The target is the bacterial toxin CcdB: MAQYKVYRNRRPSRGEIPFLLDVQSNLVTTSSRIVVPLVRRSGYEMLYSRLNLELTVDGAAVVASFSDLAALDERELNEVVADLSDRRDEILAAVDFLFTGH

The starting binder is a nanobody: EVQLVESGGGVVQPGRSLRLSCAASGFSITFYNMHWVRQAPGKGLEWIGNILQNGRTLYNPSLKSLVTISRDDSTNTLYLQMNSLRAEDTAIYYCARGDPWVRRNIKLLDSWGKGTLVTVSS

Modelled complex:
Amino acid sequence: MAQYKVYRNRRPSRGEIPFLLDVQSNLVTTSSRIVVPLVRRSGYEMLYSRLNLELTVDGAAVVASFSDLAALDERELNEVVADLSDRRDEILAAVDFLFTGH
Amino acid sequence: EVQLVESGGGVVQPGRSLRLSCAASGFSITFYNMHWVRQAPGKGLEWIGNILQNGRTLYNPSLKSLVTISRDDSTNTLYLQMNSLRAEDTAIYYCARGDPWVRRNIKLLDSWGKGTLVTVSS
């Protein structure tokens, strides 16, 4: 199941966004997945929001930028590099804040 | 196979309007940001603008009052409406796709059409 899996970004944006975090429920089946970009920490100017979560993935310091979530074609999510299910409470808190303000 | 095919170029008089089309195949434009870029003779590439997955548009500030980008999801087609054309708008016009996080950095666009020539001349 794909929720909380981290995928390698193979798109040209990979220099700034090396990874993509799937945040869509595994119970919701569509042709797309909602992902949050994991942006290189050095490319991130300021951590000042409940919508930014600092992570280490595959040895790289990154920030999950929840305000930049996007829908991707599920066929373009292939290489899993990490599983962040042990950080689900932090991830879900950021998602809840994004949509409810709480 | 991902393909982007521009059409609608040609010779047009100054002051007139022109609408360009970009037919996409091999992917759904709803999963990408779609861009227009132009190259005037002897010049570099100039980003015109894009339309985001959610339909919101962003434009090069120097061109904002002259252009409108739209799309038709049912025909998988991107459009560029250009108004009040000037001689300096003579260029090859390209459509290109970018992933959802690509704004105006043209180096990050991953698929390009072959372009359509617009000549603004009396």

Residues are numbered sequentially along each chain, without an antibody numbering scheme. All structures and binding effects here are computed predictions, not measurements.

The site combines a largely hydrophobic patch on the target's strands (L20, V35, P37, A70, A71, L72) with a more polar stretch, loop residue R11 and helical P12 and S13. The nanobody's CDR3 sets P100 and W101 on the patch, and D99, L108 and D110 along the polar stretch. In CDR1, F31 rests against target S32, L72 and D73, while Y32 hydrogen-bonds to target E76. Q53 of CDR2 bonds to the backbone of target A71.

Each variant is built on the baseline, the best design so far, and compared with it. All mutations are in the binder.

## Variant 1: F31M+Y32N

When F31M+Y32N is modeled, the complex is stabilized. M31 keeps target S32 and L72, exchanging D73 for A71. The shorter N32 hydrogen-bonds to target R11 instead of E76. That arginine also gains a salt bridge with binder D110, although it now lies near the like-charged binder R97, and binder W101 loses target L72. The new polar partners for R11 plausibly outweigh those costs. Both mutations enter the baseline.

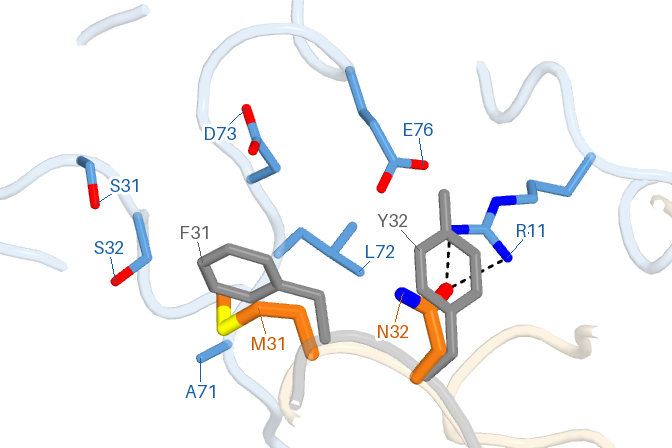
F31M+Y32N near target R11, S32, A71, L72, D73 and E76, with old side chains gray, new ones orange and target residues blue. Only one of the repeated predictions is pictured each time, with dashes for its possible hydrogen bonds; a bond that most other predictions lack is treated as absent in the text.

## Variant 2: G26L+D99S

G26L+D99S is expected to weaken binding greatly. Binder D99 lies against target R11 and hydrogen-bonds to S13, whereas serine only grazes R11. In CDR1, L26 loses glycine's faint contact with target R75. The pose shifts, and despite some new contacts, binder Q53 loses its bond to target A71 and binder W101 leaves target V35. Removing the aspartate is the likelier cause, though it is not isolated here.

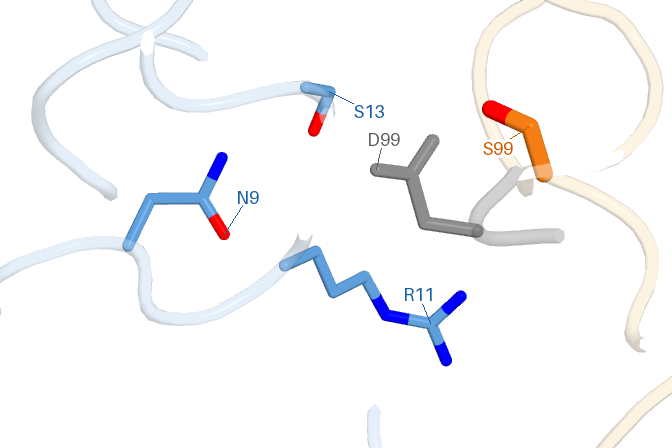
D99S with target N9, R11 and S13.

## Variant 3: L108A

Following L108A, the nanobody is predicted to bind much less tightly. Leucine rests on the ring of target P12, which alanine hardly reaches. A new hydrogen bond from the binder's G98 backbone to target R11 apparently cannot replace that nonpolar contact.

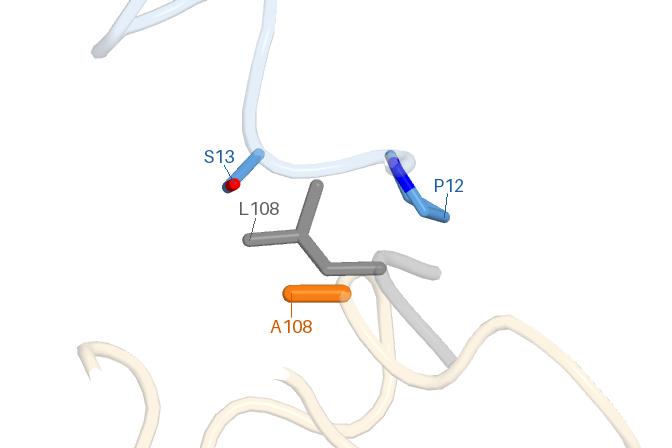
L108A with target P12 and S13.

## Variant 4: D99E+L108Q

The computed effect of D99E+L108Q on binding is strongly negative. No reliable pose emerges, so the new contacts are unknown. Glutamate keeps the charge but may overreach target S13, while glutamine offers target P12 a more polar partner. Either could be responsible.

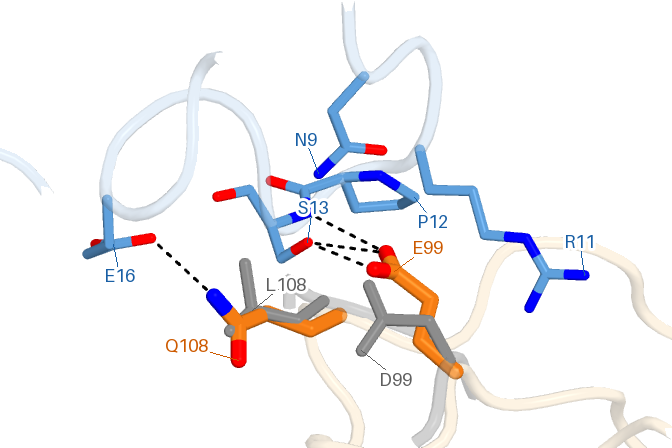
D99E+L108Q with target R11, P12, S13 and E16.

## Variant 5: M31F

With M31F, predicted binding goes up. The restored phenylalanine keeps methionine's contacts with target S32, A71 and L72 and adds D73, suggesting that a broad, rigid ring covers this strand surface better than a flexible chain. This becomes the baseline, leaving Y32N as the only difference from the start.

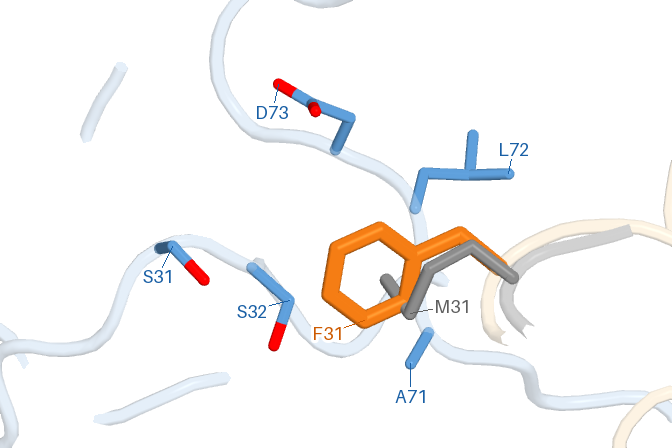
M31F with target S32, A71, L72 and D73.

## Variant 6: D99L

Against the baseline, D99L is predicted to make a far poorer binder. Leucine touches target R11 and L72 but cannot hydrogen-bond to S13, and binder L108 comes away from target P12. This single mutation suggests that nonpolar contact is no substitute for a hydrogen-bonding carboxylate beside the arginine.

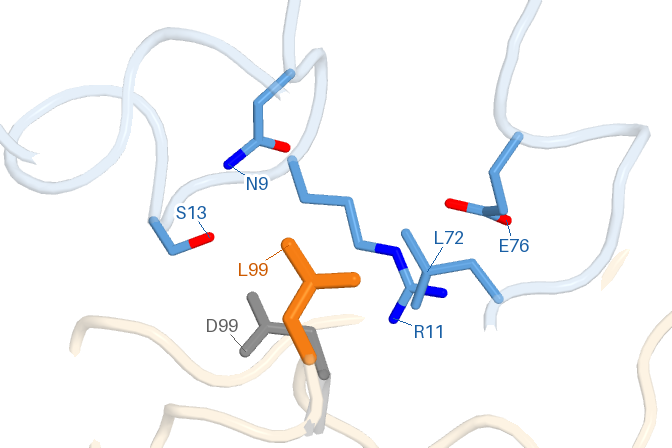
D99L with target R11, S13 and L72.

## Variant 7: F31Y+D99M

Modeling F31Y+D99M leaves the complex severely destabilized, with no trustworthy placement of the binder. Tyrosine adds a hydroxyl to the ring that met target L72 and D73, and methionine removes the carboxylate that bonded to target S13. The latter fits the earlier losses at position 99, but tyrosine may contribute too.

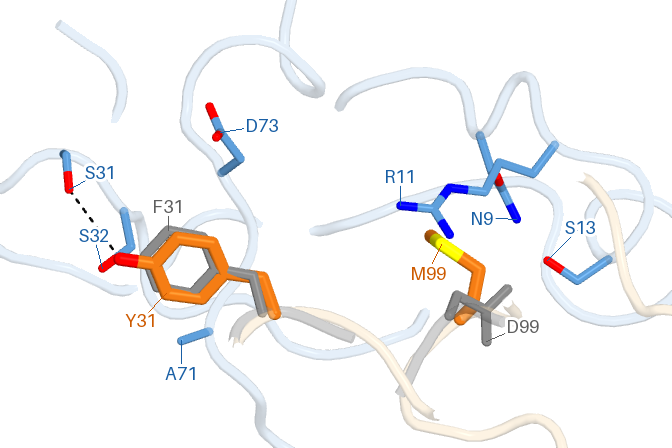
F31Y+D99M with target R11, S13, S32, A71 and D73.

## Variant 8: R97Y+P100H

R97Y+P100H is expected to weaken binding sharply, and the pose is too uncertain to read. Tyrosine removes a positive charge near target R11, which might seem helpful. Histidine, however, replaces a proline that sits on target A70 and L72 and probably stiffens CDR3. Their effects cannot be separated.

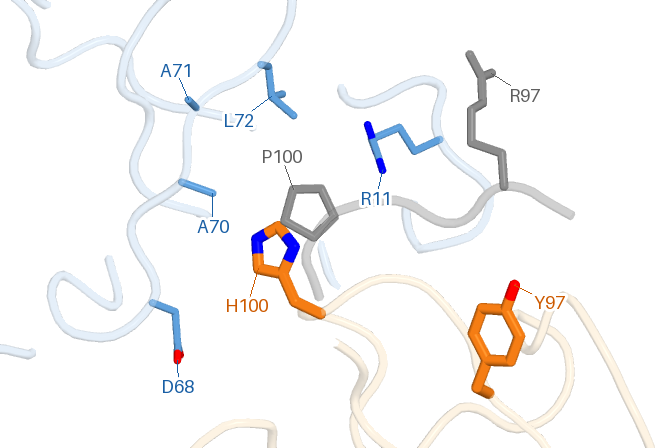
R97Y+P100H with target R11, A70 and L72.

## Variant 9: F27T

After F27T, the modeled nanobody binds less tightly. F27 in CDR1 only brushes target R75, and threonine makes no lasting contact. So small a change hardly explains the loss; perhaps the ring supports the shape of its own loop.

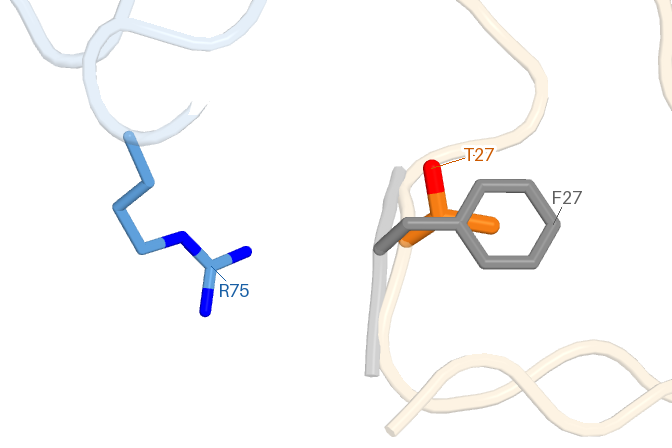
F27T with target R75.

## Variant 10: L108Y

The predicted effect of L108Y is strongly negative. Tyrosine keeps target P12, reaches S13 and hydrogen-bonds to E16. Its neighbors rearrange, however: target R11 meets binder G98 and P100 instead of lying against D99, and P100 leaves target A70. The larger ring seems to win contacts at the expense of the whole loop's fit.

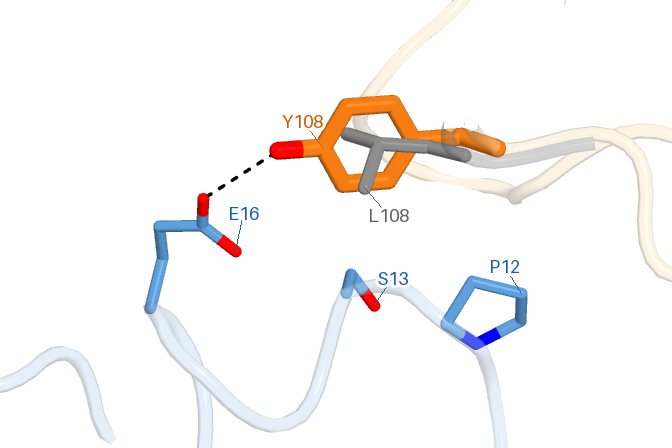
L108Y with target P12, S13 and E16.

## Variant 11: R97Q+D110E

With R97Q+D110E, computed binding stays about where it was. Glutamine removes the like charge beside target R11, and glutamate preserves both the salt bridge to R11 and the contact with target P12. Binder D99 gains a bond to the backbone of target S13, and binder W101 regains target L72. These changes bring no clear benefit, so neither mutation is kept.

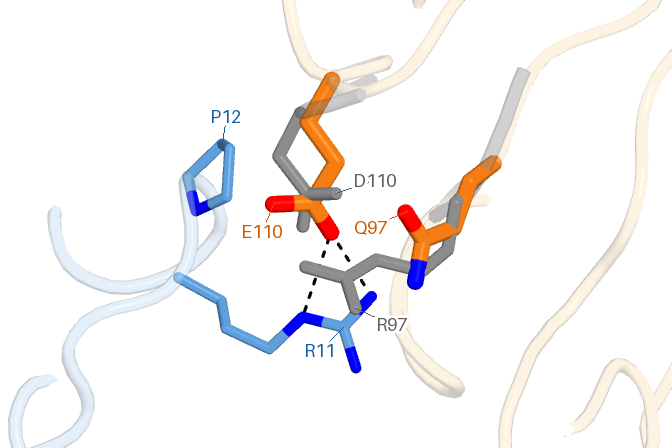
R97Q+D110E with target R11 and P12.

## Variant 12: F31W+W101E

Relative to the baseline, F31W+W101E is predicted to give a much poorer binder, with no dependable pose. Binder W101 normally lies among target I17, L20, V35, P37 and A70 and hydrogen-bonds to the backbone of target D68. Burying a charged glutamate there would probably be costly, although the bulkier ring at position 31 may share the blame.

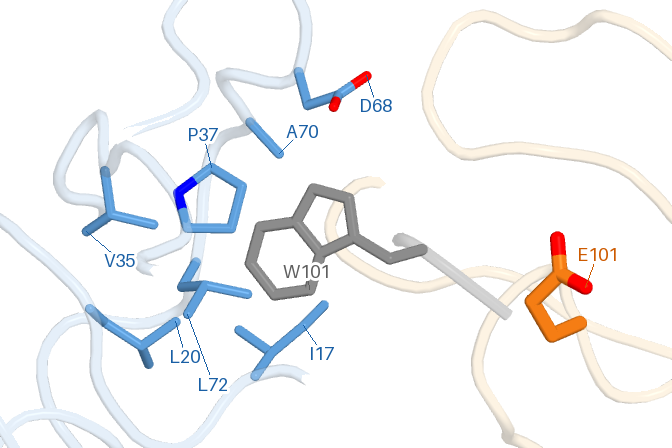
W101E, laid onto the earlier design's pose, with target I17, L20, V35, P37, D68 and A70.

## Variant 13: G26D

When G26D is modeled, the complex is essentially unaffected. Like glycine, aspartate only skims target R75, forming no salt bridge despite the opposite charge. The position seems too peripheral to exploit that attraction, and the baseline keeps glycine.

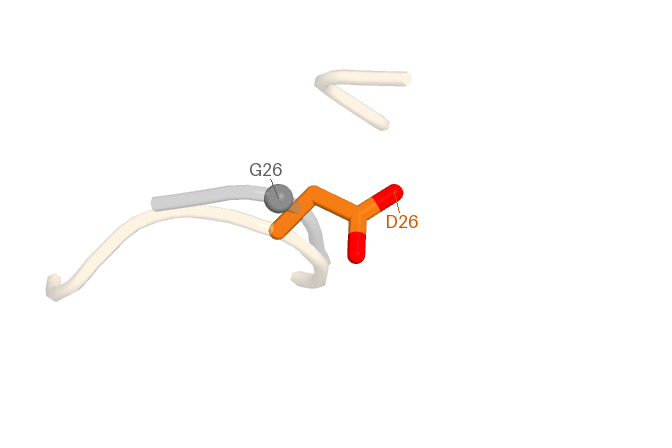
G26D, with no target residue close enough to draw.

## Variant 14: Q53F

Q53F is expected to weaken binding substantially. Glutamine lies against target A71 and hydrogen-bonds to its backbone; phenylalanine loses both interactions and scarcely meets target A70. Even beside nonpolar side chains, a strand's exposed backbone appears to need a polar partner.

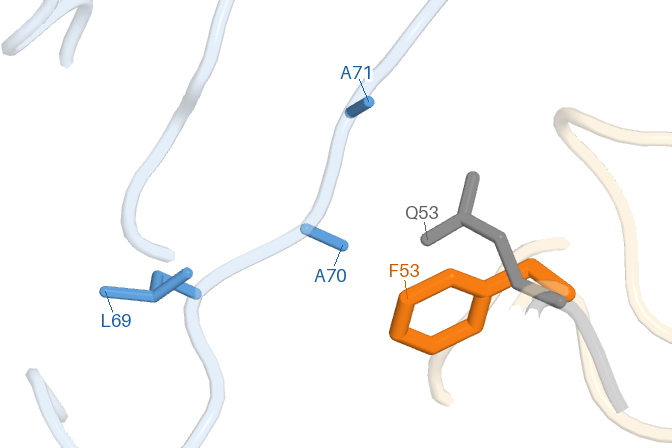
Q53F with target L69, A70 and A71.

## Variant 15: P100Y+W101N

Following P100Y+W101N, the nanobody is predicted to bind far less tightly and cannot be placed with confidence. Both CDR3 residues covering the hydrophobic patch change together. Asparagine lacks tryptophan's broad nonpolar face, and tyrosine lacks proline's compact shape and backbone constraint, so either could spoil the fit.

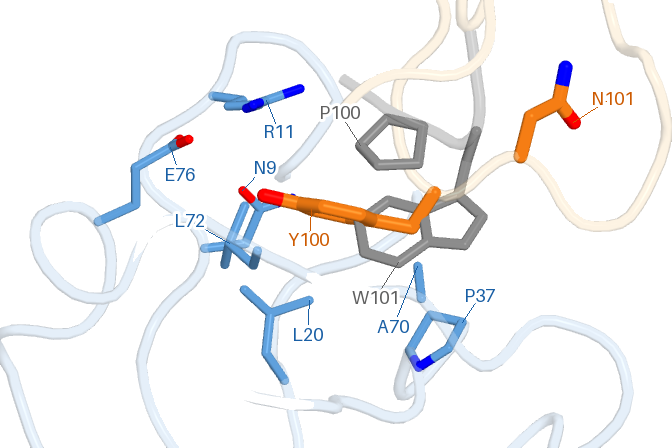
P100Y+W101N with target R11, L20, P37, A70 and L72.

## Variant 16: G26Q+R97K

The modeled effect of G26Q+R97K is strongly negative. Q26 stays at the fringe of target R75, and K97 keeps a positive charge near target R11. These nearly unchanged contacts do not explain the loss.

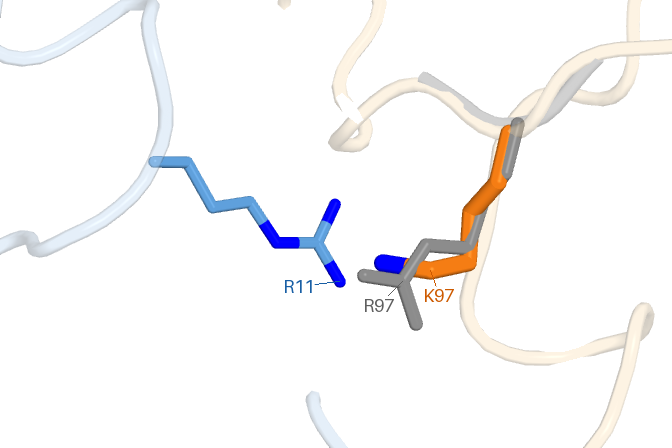
R97K with target R11.

## What the predictions favor

The best design is variant 5: EVQLVESGGGVVQPGRSLRLSCAASGFSITFNNMHWVRQAPGKGLEWIGNILQNGRTLYNPSLKSLVTISRDDSTNTLYLQMNSLRAEDTAIYYCARGDPWVRRNIKLLDSWGKGTLVTVSS

It is predicted to bind far better than the start, with moderate confidence in the interface. Y32N is its only net mutation and so earns the credit, probably by helping the binder engage target R11.

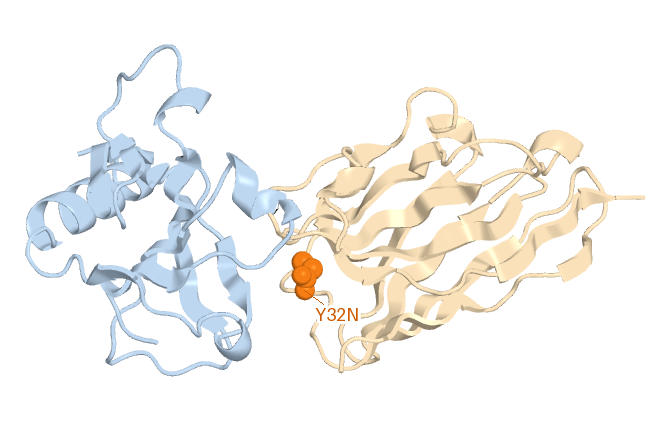
The final complex, with the target pale blue, the binder pale orange and the Y32N side chain as orange spheres.

On the target's strands, the predictions favor a binder with phenylalanine at 31, compact proline at 100 and bulky tryptophan at 101, although the last two are changed only in double mutations. Position 53 is best left as a polar side chain, glutamine here, that can bond to the backbone of target A71.

Along target R11, P12 and S13, they favor asparagine at binder position 32, aspartate at 99, a medium-sized nonpolar leucine at 108 and an acidic residue at 110. They argue against removing the carboxylate at 99, shrinking L108 or making it aromatic, putting phenylalanine at 53, trading F27 for a small polar residue, and offering polar side chains to the hydrophobic patch.